Client: The target is a UPF0236 family transposase-like protein from Coriobacteriia.

Target sequence: MVAAAMRKIAAGVLRRCIERFDAELVGNMPRGWSVHERAVRTLVTLVGGIAFVRTVFRDEFGRRRALADELLGIPPRARVSPGRS

Starting nanobody: QVQLQESGGGSVQPGGSLTLSCAASGYGFTMLSAGWFRQAPGKENEGVAAIWVKIGYTTYADSVKGRFTISRDNAKDTVYLRMNSLKPEDTAIYYCASNFRRRGTDISGHYWGQGTQVTVSS

The predicted pose of the binder on its target:
Amino acid sequence: MVAAAMRKIAAGVLRRCIERFDAELVGNMPRGWSVHERAVRTLVTLVGGIAFVRTVFRDEFGRRRALADELLGIPPRARVSPGRS
Amino acid sequence: QVQLQESGGGSVQPGGSLTLSCAASGYGFTMLSAGWFRQAPGKENEGVAAIWVKIGYTTYADSVKGRFTISRDNAKDTVYLRMNSLKPEDTAIYYCASNFRRRGTDISGHYWGQGTQVTVSS
């Protein structure tokens, strides 16, 4: 009971920290960068499963980057082609 | 109110090196990010490198990766572009652009320098 409640609190803090970090990346982005989309990422962590919204950027070279994931060391998901199951 | 001044341009032979500087002047602003752009004769302006100041994250055009390094002096509002193994294709006017936030506000804006010429003669 107490341990489960502590894990739920910690997961909420972790999610908010990640989302705040992402917001700072957006606000600080250099010229030529833009927001492509905002997308949910889910992870299994030591404090449980979390879901957070972060930004997929388009850099000045046209490349799509989930920059928060890259900087936090979160591996990319397996590639999934549109229209396939 | 923020002014950017590039320096360090010049002529070098292929394989040579140059370091460009972009010095910001003004008060009451915080540099959030910076980037270098270039325009060769008859070509569109293109990005070369960028840096997020607070976290030190850097990006590069594929054509300059491994040869160019963007950096910043934490004690100064100065951004550098160290260019090694220069090629004739690197000949261009190089521009610094920076994103600044007015201290104590959420207001930010992008500023450009006047450019500095880099010529790599073959």

Consultant: Every structure and binding outcome here is a prediction, unsupported by any experiment.

Client: Numbering sequentially along each chain, the first candidate has S33W in the binder's CDR1 and N99S in CDR3. S33 hydrogen-bonds to the target backbone at N28 and M29 and touches P30, while N99 also bonds to M29's backbone.

Consultant: It is predicted to bind far worse, and no reliable pose emerges. Tryptophan probably cannot fit where serine approaches the backbone, though either swap could be responsible.

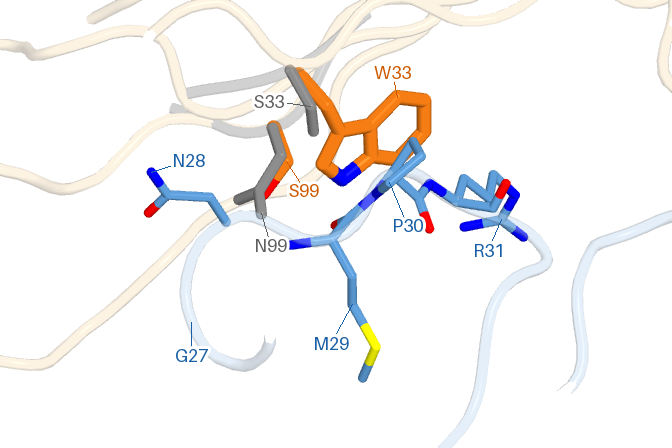
S33W and N99S overlaid on the template's pose near target G27 to R31, with old side chains gray, new ones orange and target residues blue. Here and below, any dashes link polar atoms that lie close in one sampled model; some don't hold up in repeat predictions, and the text doesn't count them.

Client: What about K54T in CDR2 with H110V in CDR3? K54 forms a salt bridge with target E24, and H110 rests against target R31.

Consultant: That comes out far behind in the prediction, with its placement uncertain. Threonine lacks the charge for the bridge, and valine may cover R31 less well than a ring.

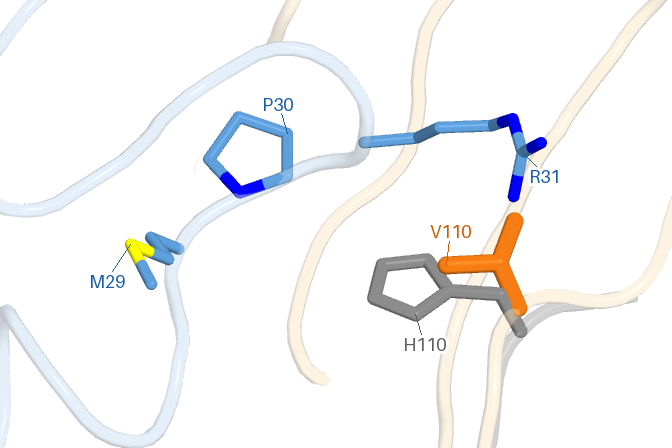
H110V overlaid beside target M29, P30 and R31.

Client: Next is Y57S in CDR2 with N99L. Y57 hydrogen-bonds to target R65 and touches L67 and L71, and N99 has its bond to target M29.

Consultant: The candidate is far inferior by the score and has no dependable pose. Serine is probably too short to reach the leucines, while the share due to N99L is unclear.

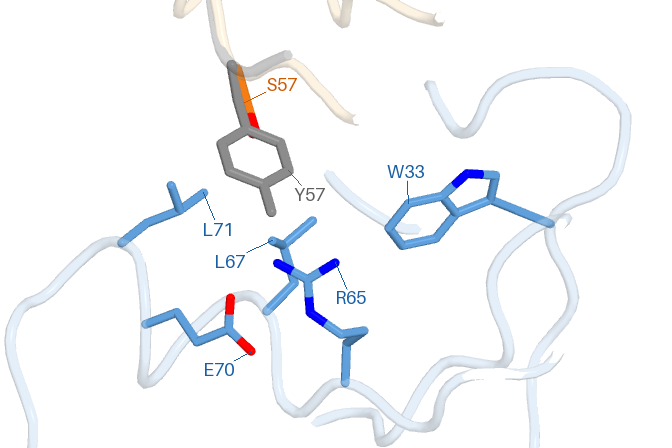
Y57S overlaid near target R65, L67 and L71.

Client: Suppose that tyrosine beside the target's leucines changes through Y57R, along with R101K. In CDR3, R101 only grazes target N28.

Consultant: This one is predicted to bind much more weakly, and its contacts cannot be assigned. Arginine at binder position 57 would put positive charge near target R65 and a hydrophobic patch, a plausible mismatch.

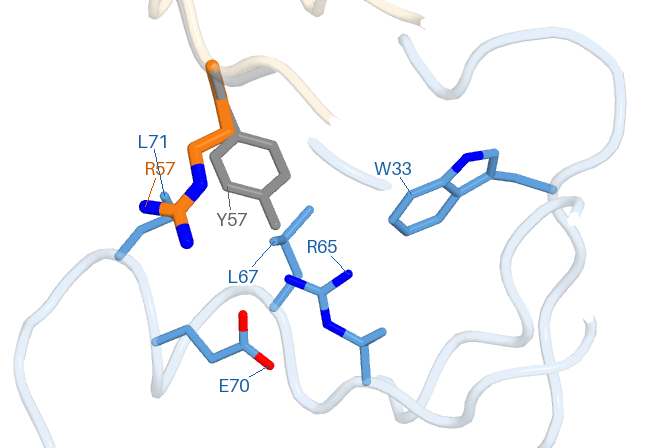
Y57R overlaid among target R65, L67, E70 and L71.

Client: How do L32T and H110W fare? L32 in CDR1 lies against target N28, and H110 against target R31.

Consultant: They come out far behind in the prediction, without a settled pose. Threonine may cover N28 poorly, or tryptophan may be too bulky, and this pair cannot distinguish the two.

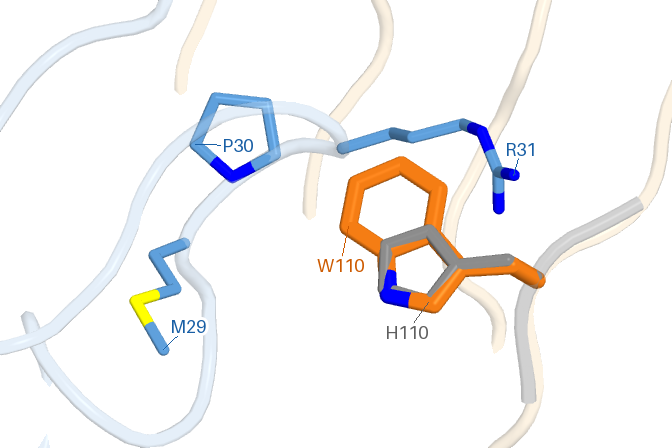
H110W overlaid beside target M29, P30 and R31.

Client: Take W52N and I55V, both in CDR2. W52 bonds to target L25's backbone and contacts the target's N28, M29, P30, W33 and L67. I55 just brushes target F21, L25 and L71.

Consultant: By the score it is far inferior, with no credible docking. I suspect mainly W52N, since a small polar amide cannot replace a broad aromatic surface.

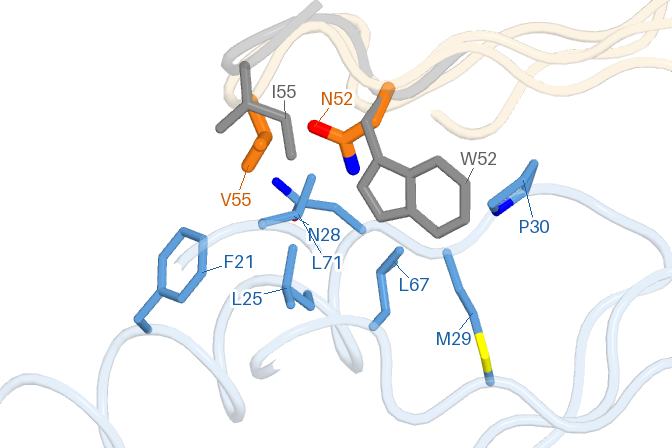
W52N and I55V overlaid near target F21, L25, P30, L67 and L71.

Client: And L32Y with S33G? L32 touches target N28, and S33 bonds to the backbone of that residue and M29.

Consultant: The pair is predicted to bind far worse, and the binder's position is unresolved. Glycine removes the bonding hydroxyl and may loosen CDR1, while tyrosine could add crowding.

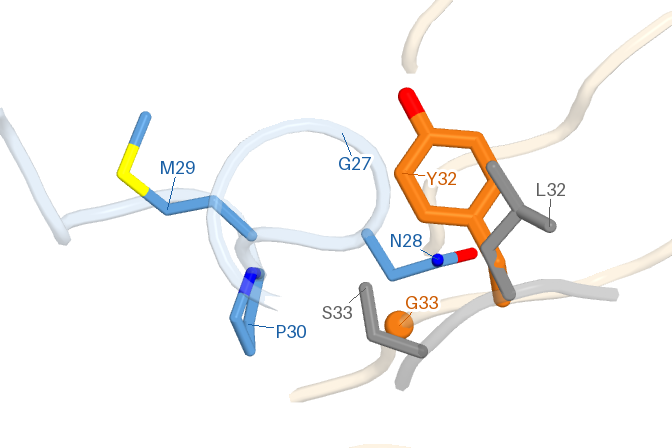
S33G and L32Y beside target G27 to P30.

Client: What of L32Q and Y57Q? The old residues meet target N28 and the target's R65, L67 and L71, respectively.

Consultant: That candidate comes out far behind in the prediction, so the starting design remains the template. No pose is trustworthy, but glutamine probably suits the target's leucines less well than an aromatic ring.

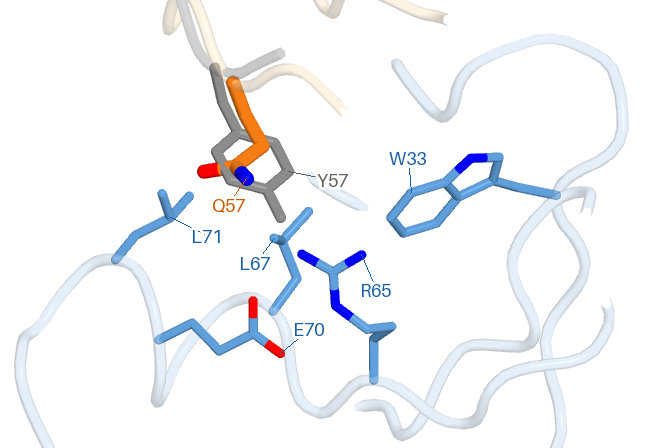
Y57Q near target W33, R65, L67 and L71.

Client: Now consider F100L and H110Y in CDR3. F100 has no lasting target contact, and H110 leans on target R31.

Consultant: This is predicted to bind far better and becomes the template, carrying both swaps. Y110 lies against target P30 and R31 and hydrogen-bonds to M29's backbone, while L100 makes no consistent contact. Elsewhere, binder I55 now rests on target L71, and Y57 gains a hydrogen bond to target E70. Tyrosine's ring and longer reach offer the likeliest explanation, although F100L could help by reshaping the loop.

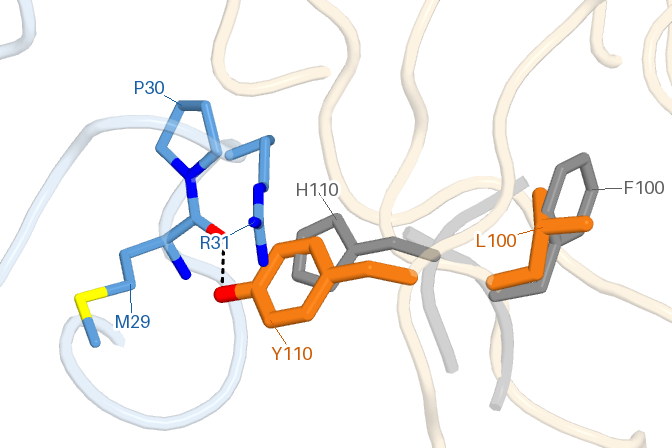
H110Y and F100L with target M29, P30 and R31.

Client: On that template, what do W52F and N99K do? W52 touches target N28, M29, P30, W33 and L67, and N99 here bonds to the target backbone at G27 and M29.

Consultant: The candidate is superior by the score, and both swaps pass into the template. F52 keeps those contacts and adds target L25. K99 retains only the G27 bond, and binder Y60 gains a backbone hydrogen bond to target R63. The smaller ring may fit this largely hydrophobic patch more comfortably, but neither swap can be credited alone.

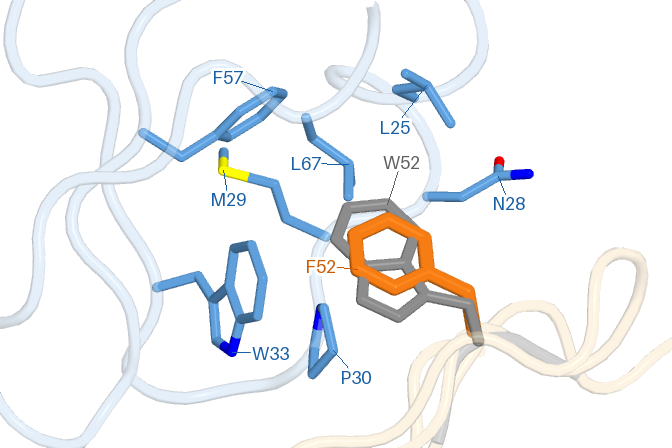
W52F among target L25, N28, M29, P30, W33 and L67.

Client: How about S33L with A50K in CDR2? Both old residues touch target P30, and S33 also bonds to the neighboring target backbone.

Consultant: It is predicted to bind much more weakly than the template and finds no convincing pose. Space around P30 is probably too tight for longer side chains, and leucine cannot supply serine's bonds.

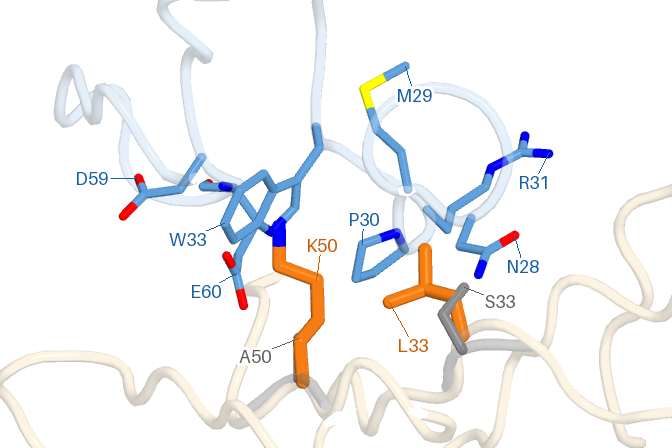
S33L and A50K overlaid near target N28 to R31, W33 and E60.

Client: Then S33Q and K54Q? S33 bonds to the backbone of target N28 and M29, and K54 pairs with target E24.

Consultant: They are far inferior by the score, leaving the interface undefined. Glutamine can form hydrogen bonds, but it is probably too long at binder position 33 and cannot make a salt bridge at 54.

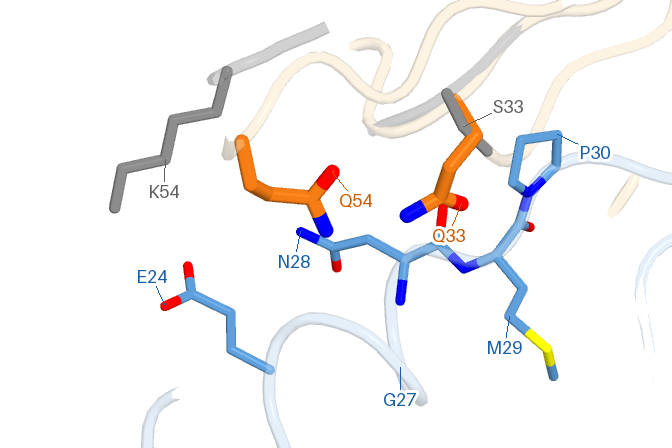
S33Q and K54Q overlaid near target E24 and G27 to P30.

Client: What happens with K99E and Y110L? K99 bonds to target G27's backbone, while Y110 bonds to target M29 and covers P30 and R31.

Consultant: The prediction puts this far behind, with no reliable placement. Neither new side chain normally donates a hydrogen bond, which may cost CDR3 its hold on the target backbone.

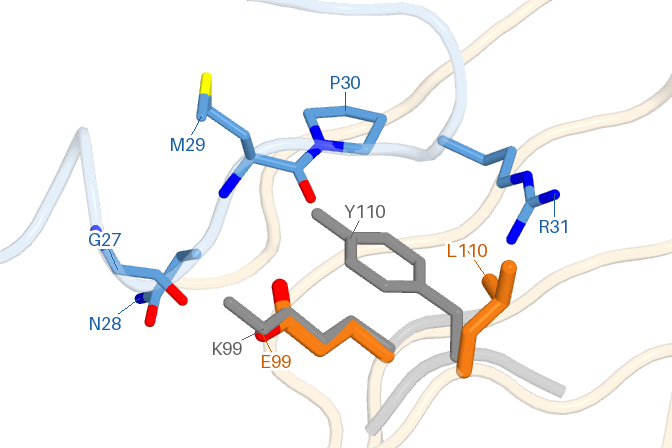
Y110L and K99E overlaid along target G27 to R31.

Client: Consider Y57W and T59I in CDR2. Y57 touches target W33, L67 and L71 and bonds to R65 and E70. T59 touches target W33 and bonds to E60.

Consultant: This candidate is predicted to bind far worse, and its pose is uncertain. Each swap removes a hydroxyl, suggesting that hydrophobic bulk cannot make up for bonds to these charged residues.

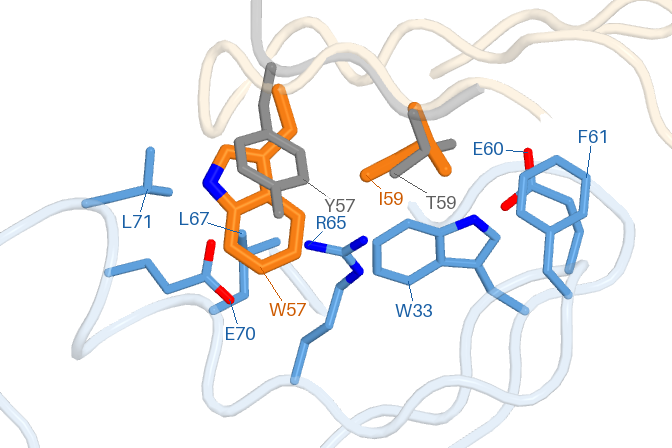
Y57W and T59I overlaid near target W33, E60, R65 and E70.

Client: And S33Y with Y110D? Both old residues touch target P30 and bond to M29's backbone.

Consultant: The result is far inferior by the score, with no clear binding arrangement. Tyrosine probably crowds serine's site, and aspartate gives up the ring contacts, even though its charge might seem suited to target R31.

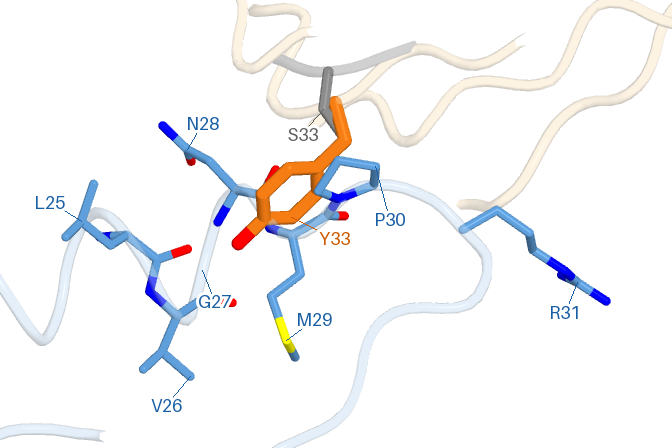
S33Y overlaid beside target L25 to R31.

Client: What if T59I comes with K99Y? T59 contacts target W33 and E60, and K99 bonds to target G27.

Consultant: It comes out far behind in the prediction and lacks a dependable pose. T59I now appears in two losing pairs, hinting that the E60 bond matters, though its partners could explain both.

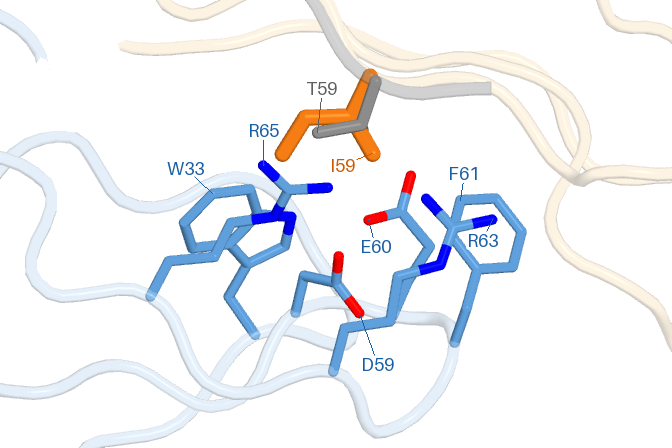
T59I overlaid near target W33, E60 and R65.

Client: How do A50K and F52Y compare? A50 touches target P30, and F52 sits among target L25, N28, M29, P30, W33 and L67.

Consultant: They are predicted to bind much more weakly, with no trustworthy contacts to inspect. Lysine may crowd P30, or the added hydroxyl may be buried without a partner.

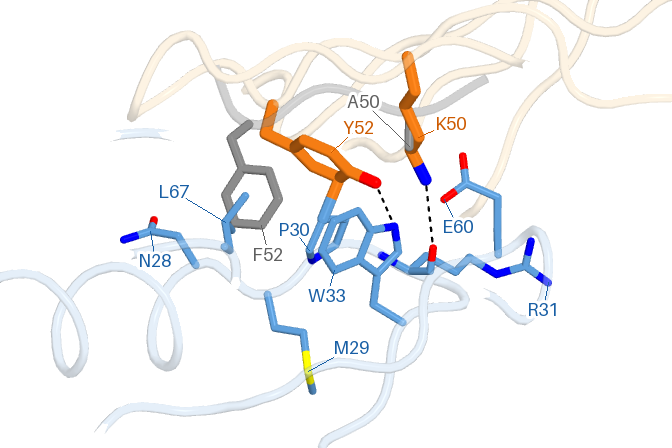
F52Y and A50K near target P30, W33, E60 and L67.

Client: Which design is best overall?

Consultant: The template carrying W52F, N99K, F100L and H110Y. It is predicted to bind far better than the start, with a confidently modelled interface.

Its sequence: QVQLQESGGGSVQPGGSLTLSCAASGYGFTMLSAGWFRQAPGKENEGVAAIFVKIGYTTYADSVKGRFTISRDNAKDTVYLRMNSLKPEDTAIYYCASKLRRRGTDISGYYWGQGTQVTVSS

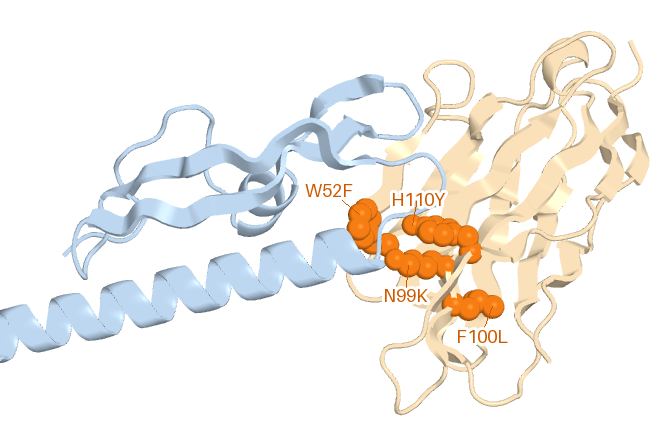
The final complex, with the target pale blue, the binder pale orange and side chains that differ from the start as orange spheres.

Client: So what does this target want from a binder?

Consultant: The predictions favor a close fit around target G27 to R31. On the binder, that means a small serine at 33, tyrosine at 110 and a donor such as lysine at 99, all bonding to the target backbone. Binder L32 covers target N28, a compact A50 meets target P30, and framework F37 and W112 contact target R31.

In CDR2, they favor phenylalanine at 52 for the hydrophobic patch, a positive charge at 54 facing target E24, and Y57 and T59, which combine packing with hydrogen bonds. Framework D62 adds a salt bridge to target R63.

They argue against enlarging binder positions 33 or 50, losing the rings at 52, 57 or 110, or removing the hydroxyls at 33, 57 or 59. Because the swaps all come in pairs, each single-position preference remains an inference.